Engineer: The target is the iron donor protein CyaY from Candidatus Lambdaproteobacteria.

Target sequence: MFAAGLIQDYFLRLDKRIYPASGLVAKAKIRGIPLEPADFVRLTKEVYDRIFDAFEDYDPDLVEAFESSDNVRITFSSGTVFVINRQRPLSQLWLATKKQGLHFNYDPDQDLWVADKTGEEFFKVLAREITQTLGQPFNF

Starting minibinder: PTPEELHNQVVRRVVKHLEAYSPDFVRRLEEIAAHFMRTGSLSEEQVRALERMYEDVRKEQRARRAARRFLGGGAQ

A model of the two together, with the target as the first chain:
Amino acid sequence: MFAAGLIQDYFLRLDKRIYPASGLVAKAKIRGIPLEPADFVRLTKEVYDRIFDAFEDYDPDLVEAFESSDNVRITFSSGTVFVINRQRPLSQLWLATKKQGLHFNYDPDQDLWVADKTGEEFFKVLAREITQTLGQPFNF
Amino acid sequence: PTPEELHNQVVRRVVKHLEAYSPDFVRRLEEIAAHFMRTGSLSEEQVRALERMYEDVRKEQRARRAARRFLGGGAQ
Repeated sequence: MFAAGLIQDYFLRLDKRIYPASGLVAKAKIRGIPLEPADFVRLTKEVYDRIFDAFEDYDPDLVEAFESSDNVRITFSSGTVFVINRQRPLSQLWLATKKQGLHFNYDPDQDLWVADKTGEEFFKVLAREITQTLGQPFNF
Repeated sequence: PTPEELHNQVVRRVVKHLEAYSPDFVRRLEEIAAHFMRTGSLSEEQVRALERMYEDVRKEQRARRAARRFLGGGAQ
């Protein structure tokens, strides 16, 4: 039960009209915009390719990504597994780690995938989770 | 990894680093990939071939990583 979107909605409502504490804004912006199937596949392929490119320089016994159907499975030497999944009917990417499961919508203005509950960017979340699992810095 | 995962991993790495693999290796992989795309399945013989190819792909990945670490360490 990890529902972080309420805090972002709170800040969106309050920050501009009464209290000019403008530096504290963190926002969930995009709620599920349908994508044409070909656009969804193209955009999510860019995400998948970036993931595979990032692991190219790692020892495959330490961490390795695999793709099948609509899934990417990231396996770690510890036995931990992360899953990224295309949810085609929803035009979403889903991420399941040991700590959390998040659903990401595409934000065309930023060209980013953002969590529908928290507003966090997909690669920021994934890099943090990988870093914690590897015990060493990981960036995309 | 599943047979599909194995197939996809080998194809992805070979296509990206095509020059690292012999023409015979690439031709055999293309035959396996064409069969998989046409039928949605892989025979036991094809899976065994992919397993051997995957080990070569992993060896190439480690060699590439070792070469990068050598050059990076030497460059200071």

Analyst: Every structure here is computed, and every verdict on binding comes from assessing those modelled interfaces, not from measurement.

Engineer: What does N8Q do? Asn8, in the binder's first helix, hydrogen-bonds to the backbone of the target's Glu67.

Analyst: It is predicted to impair binding. Gln8 only grazes Glu67, and the binder's Gln9 loses contact with the target's Phe66. The longer amide probably overshoots the backbone group that asparagine reaches.

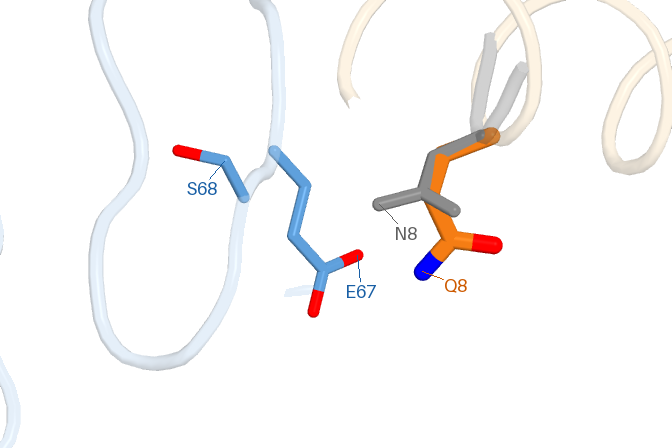
N8Q beside the target's Glu67 and Ser68, with the old side chain in gray, the new one in orange and target residues in blue. The close-ups each come from a single predicted structure, whose polar contacts are dashed; the text follows the consensus of the predictions, so the two can differ.

Engineer: How about E5I with Q61L? The binder's Glu5 rests on the target's Phe66 and forms a salt bridge with Arg73. Gln61, in the third helix, hydrogen-bonds to the target's backbone at Phe55 and Tyr58 and lies against Pro60.

Analyst: This candidate is predicted to bind worse. Ile5 touches the target's Phe66 and Ser68, while Leu61 merely brushes Glu56 and Pro60. The binder's Pro1 also leaves Phe66. Both substitutions remove polar interactions, so either could be responsible.

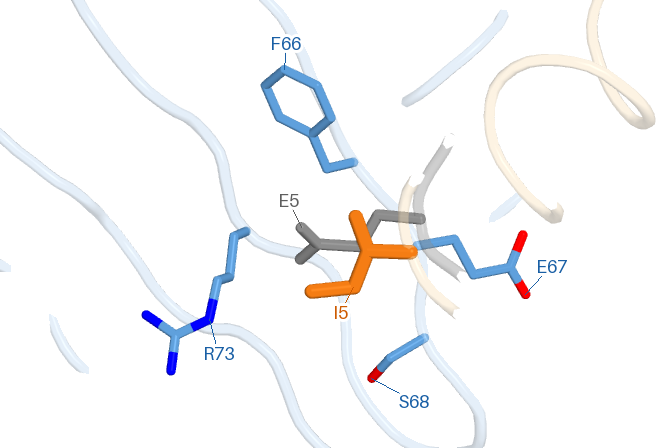
E5I with the target's Phe66, Glu67, Ser68 and Arg73.

Engineer: And E4P with R68E? The binder's Glu4 sits against the target's Ser68 and hydrogen-bonds to the backbone of Ser69, while Arg68 pairs with the target's Asp57.

Analyst: The pair is predicted to destabilize the complex severely, and no reliable binding arrangement emerges. Proline may disturb the first helix, and glutamate would face a like charge at Asp57, but their effects can't be separated.

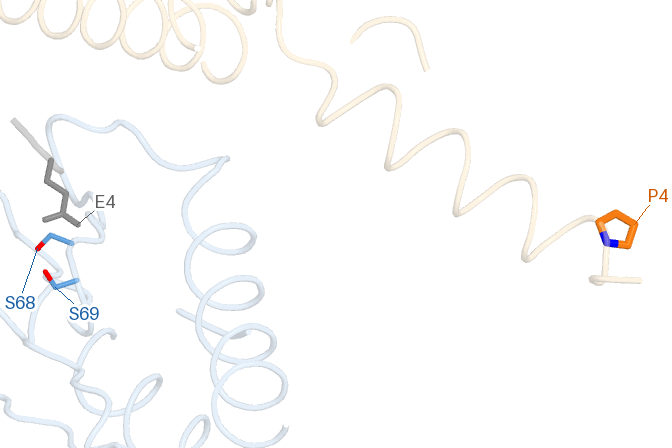
E4P laid onto the earlier design's pose, near the target's Ser68 and Ser69.

Engineer: Take E4R with Q9E. The binder's Glu4 has those serine contacts, and Gln9 hydrogen-bonds to the target's Glu64 and leans on Phe66.

Analyst: Together they are predicted to be harmful. Arg4 finds no lasting partner, and Glu9 keeps Phe66 but loses Glu64, plausibly because the acids repel. The first helix seems to slip: the binder's Glu5 leaves Phe66 and Arg73 for the target's serines, and Asn8 loses its backbone bond.

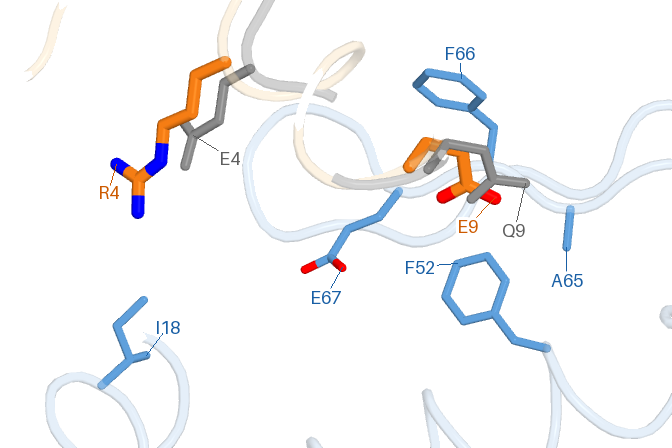
Q9E and E4R, with the old binder laid onto the new pose, among the target's Ile18, Phe52, Ala65, Phe66 and Glu67.

Engineer: What if Q9E comes with N8E? The binder's Asn8 and Gln9 bond to the target's Glu67 backbone and Glu64, respectively.

Analyst: That is predicted to impair binding greatly, leaving the binder's placement uncertain. Amides can donate hydrogen bonds and charged carboxylates cannot, so this acidic strand of the target probably suits the original residues better.

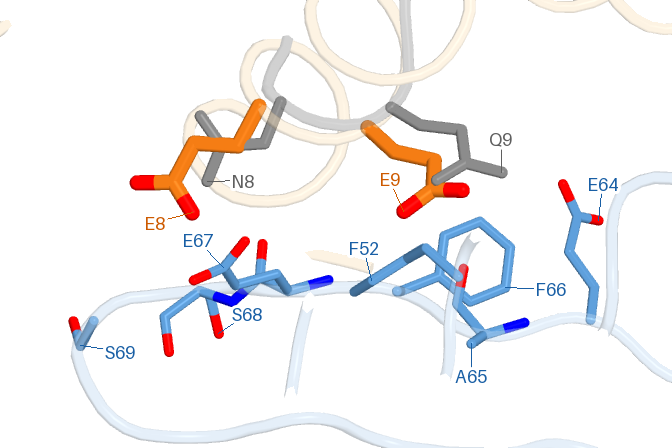
Q9E and N8E laid onto the earlier design's pose, by the target's Phe52 and the stretch from Glu64 to Ser69.

Engineer: Consider Y54I with Q61W. In the binder's third helix, Tyr54 hydrogen-bonds to the target's Glu64 and lies against it and Phe66. Gln61 holds the target's backbone near Pro60.

Analyst: This candidate is predicted to bind far worse, with no trustworthy docked structure. Isoleucine lacks the ring and hydroxyl, and tryptophan may be too bulky, though neither is tested alone here.

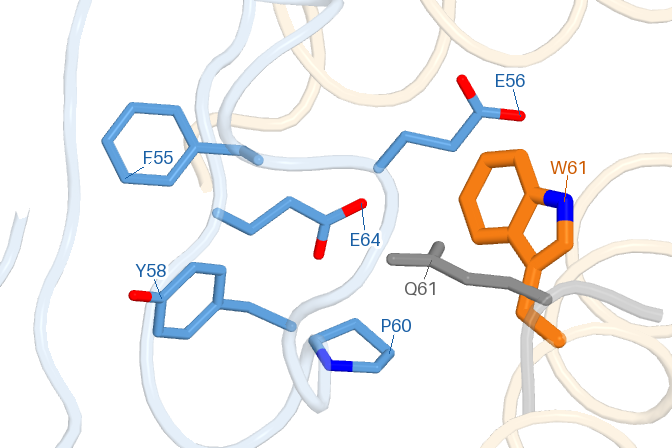
Q61W laid onto the earlier design's pose, with the target's Phe55, Glu56, Tyr58, Pro60 and Glu64.

Engineer: What about Y54F alone? It keeps the ring that meets the target's Phe66 and removes the hydroxyl that bonds to Glu64.

Analyst: It is predicted to be very harmful, and the binder has no dependable position. Since only the hydroxyl changes, its hydrogen bond looks important. Isoleucine lacks that group too.

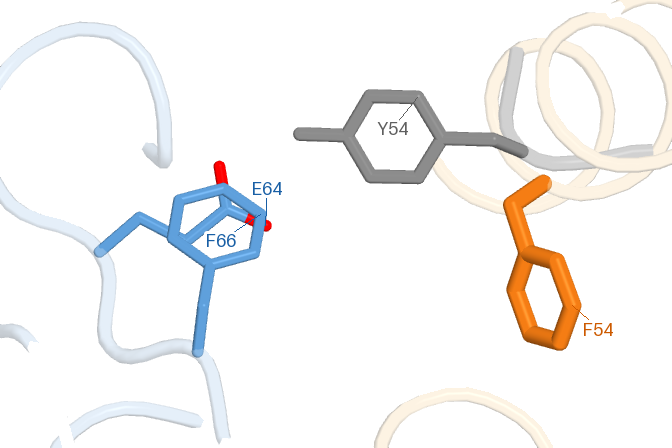
Y54F laid onto the earlier design's pose, beside the target's Glu64 and Phe66.

Engineer: And E5N, where the binder's glutamate touches the target's Phe66 and pairs with Arg73?

Analyst: A large destabilization of the complex is predicted, without a credible pose to inspect. Like isoleucine, asparagine cannot form the salt bridge, and it may also cover Phe66 less well.

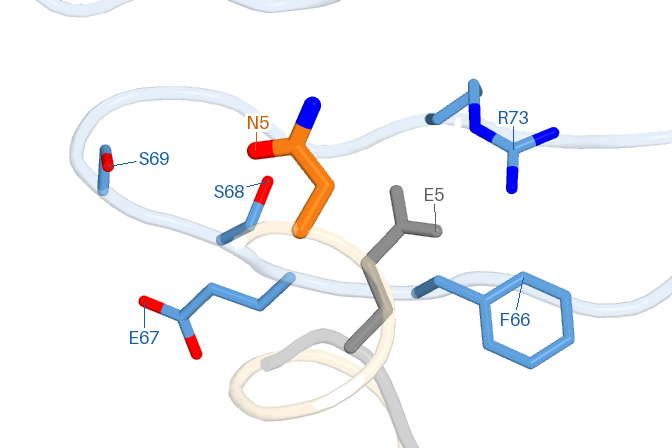
E5N laid onto the earlier design's pose, near the target's Phe66, Glu67, Ser68, Ser69 and Arg73.

Engineer: How does R68N fare? The binder's Arg68 makes a salt bridge to the target's Asp57.

Analyst: It is predicted to bind much worse, again with unresolved placement. A short, neutral side chain presumably can't replace that charge pair. The starting design remains the current lead.

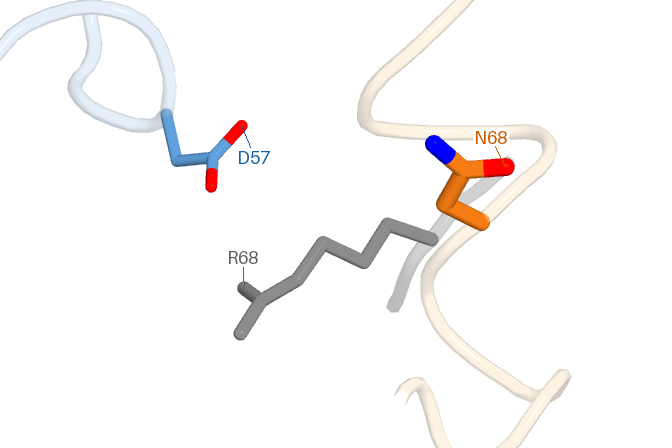
R68N laid onto the earlier design's pose, with the target's Asp57.

Engineer: What about E30D with S41T? Glu30 is in the binder's second helix and Ser41 in a loop, and neither touches the target consistently.

Analyst: The pair is predicted to improve binding and becomes the current lead. Asp30 now meets the target's Leu6, while Thr41 still has no stable contact. The shorter acid may let the second helix settle against the target, but neither substitution can be credited alone.

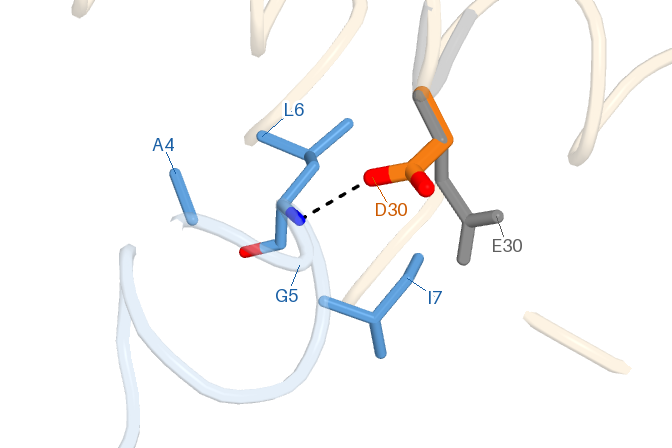
E30D, with the old binder laid onto the new pose, by the target's Ala4, Gly5, Leu6 and Ile7.

Engineer: Now Q61K. In the current lead, the binder's Gln61 bonds to the target's backbone at Glu56 and Tyr58 and touches Pro60.

Analyst: This is predicted to stabilize the complex, so it is carried forward. Lys61 bonds to the backbone of the target's Phe55 and lies along Glu56, and the binder's Arg68 gains a salt bridge to Glu56. A slender, positive hydrogen-bond donor probably suits this acidic patch.

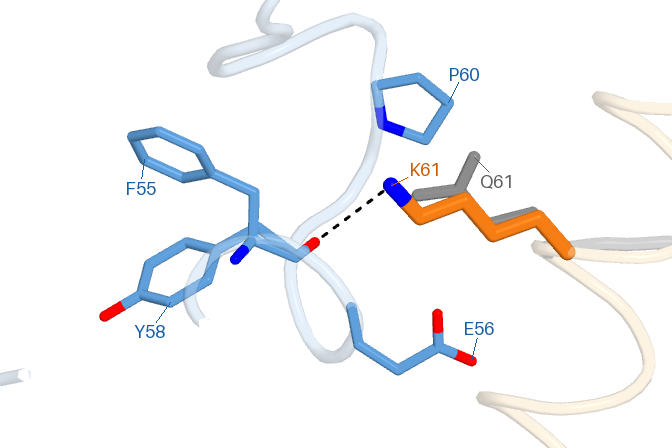
Q61K with the target's Phe55, Glu56, Tyr58 and Pro60.

Engineer: And R68E by itself, with the binder's Arg68 now bridging the target's Glu56 and Asp57?

Analyst: It is predicted to impair binding. Both salt bridges disappear, and Glu68 sits near the like-charged Asp57. Along with the asparagine result, this suggests that the position needs positive charge.

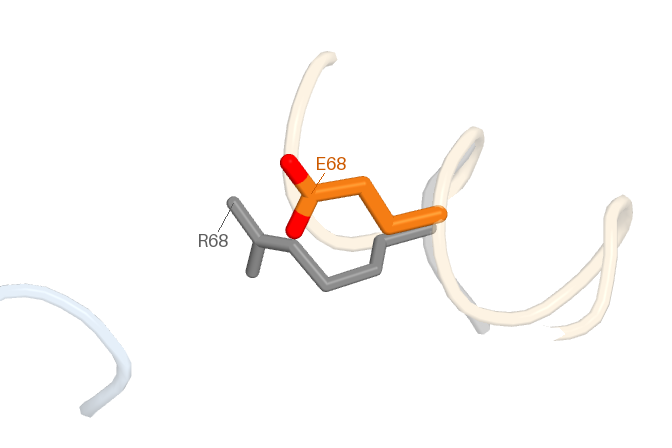
R68E, with the old binder laid onto the new pose and no target residue close enough to draw.

Engineer: What do E45A and R65V do in the binder's third helix? Glu45 has no regular target partner. Arg65 bonds to the backbone of the target's Asp57 and rests against Asp57 and Tyr58.

Analyst: They are predicted to be helpful, and this candidate becomes the current lead. Val65 keeps the packing without the hydrogen bond, and Ala45 stays off the interface. The binder's Lys16 gains packing against the target's Glu56, and Arg62 against Asp59, though Arg68 loses its bridge to Glu56. Valine may fit more snugly, or alanine may favor the helix; the contacts don't settle it.

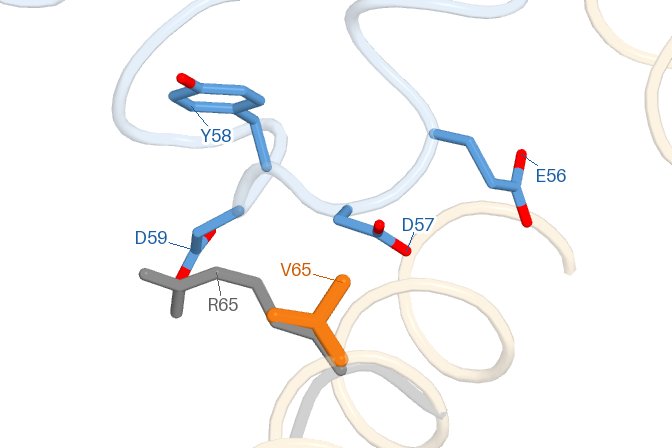
R65V, with the old binder laid onto the new pose, near the target's Glu56, Asp57, Tyr58 and Asp59.

Engineer: How about E4D? The binder's Glu4 touches the target's Ser68 and bonds to both the backbone and side chain of Ser69.

Analyst: It is predicted to be harmless but no improvement, so the current lead stands. Asp4 only skims the target's Glu67 and Ser68, which suggests that the Ser69 bonds are dispensable here.

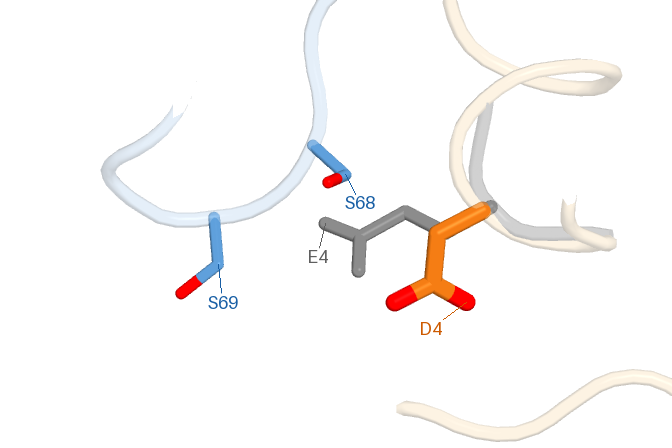
E4D beside the target's Ser68 and Ser69.

Engineer: And V15Y with K61R? The binder's Val15 nestles against the target's Ile7 and Phe11. Lys61 bonds to the target's Phe55 backbone and touches Glu56 and Pro60.

Analyst: This candidate is predicted to bind worse. Tyr15 holds no steady contact, and the binder's Arg62 comes away from the target's Asp59. Arg61 keeps the Phe55 bond and adds a backbone bond to Tyr58 and a salt bridge to Glu64. The lost hydrophobic fit at position 15 is therefore the likelier cause, though it isn't isolated.

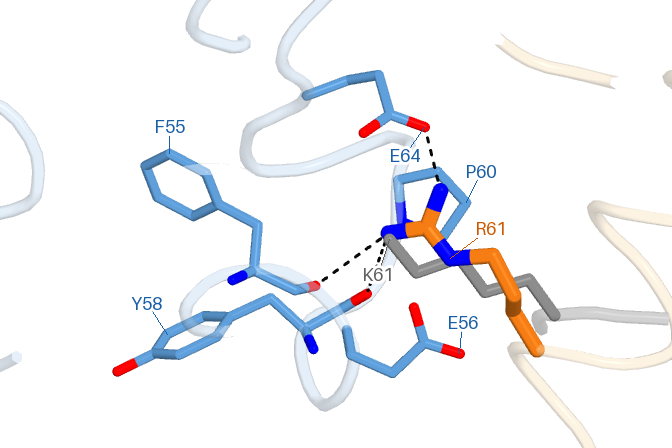
K61R with the target's Phe55, Glu56, Tyr58, Pro60 and Glu64.

Engineer: What about Q9H? The binder's Gln9 bonds to the target's Glu64 and the Ala65 backbone, and touches Phe66.

Analyst: Binding is predicted to stay about the same, and the substitution is not kept. His9 preserves those interactions and also rests against Glu64. The binder's Asn8 gains packing with the target's Glu67, while Arg62 loses Asp59. Histidine can apparently fill glutamine's hydrogen-bonding role.

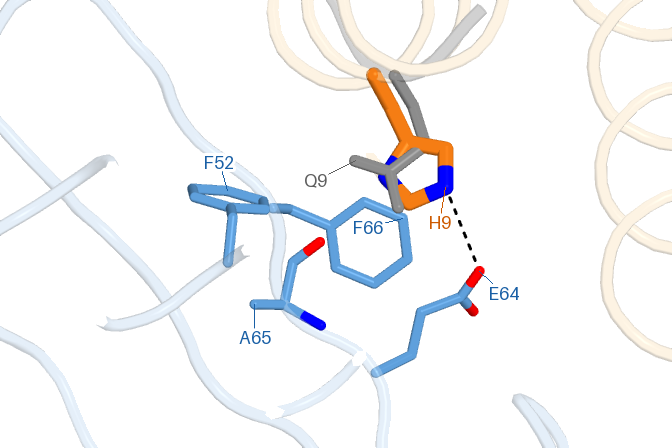
Q9H with the target's Phe52, Glu64, Ala65 and Phe66.

Engineer: Which design comes out best overall?

Analyst: The one carrying E30D, S41T, E45A, Q61K and R65V. It is predicted to bind far better than the start, with a confidently modelled interface.

Final sequence: PTPEELHNQVVRRVVKHLEAYSPDFVRRLDEIAAHFMRTGTLSEAQVRALERMYEDVRKEKRARVAARRFLGGGAQ

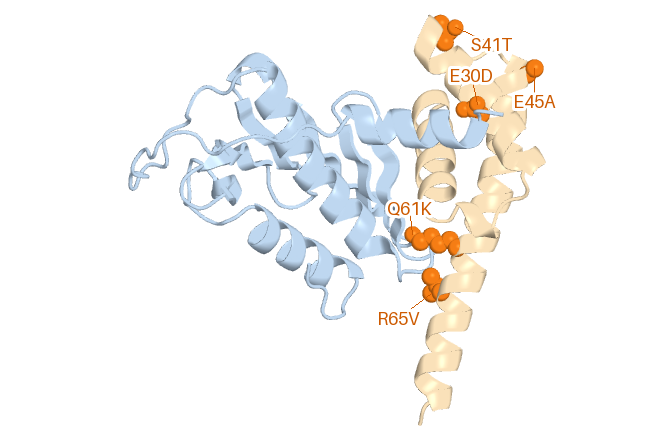
The whole final complex, with the target in pale blue, the binder in pale orange and side chains that differ from the start as orange spheres.

Engineer: So what does this target want from a binder?

Analyst: Along the target's strand from Glu64 to Glu67, the predictions favor a binder with tyrosine at 54, a short amide at 8 and glutamine or histidine at 9. They also favor glutamate at 5, reaching the target's Arg73, while position 4 accepts either acid.

Facing the target's acidic patch around Glu56 and Asp57, they favor lysine at 61 and arginine at 68, with valine sufficient at 65. The binder's Arg12, Arg13 and Lys16 supply further modelled salt bridges, though none is varied. The target's first helix meets mainly hydrophobic binder residues, Val11, Val15, Val26, Leu29 and Met37, along with Asp30.

The predictions argue against removing the Tyr54 hydroxyl, removing the charge at 5 or 68, or lengthening Asn8. Acids at 8 and 9, proline or arginine at 4, a bulky ring at 15 and large hydrophobic residues at 61 also look unfavorable, but that evidence comes only from paired substitutions.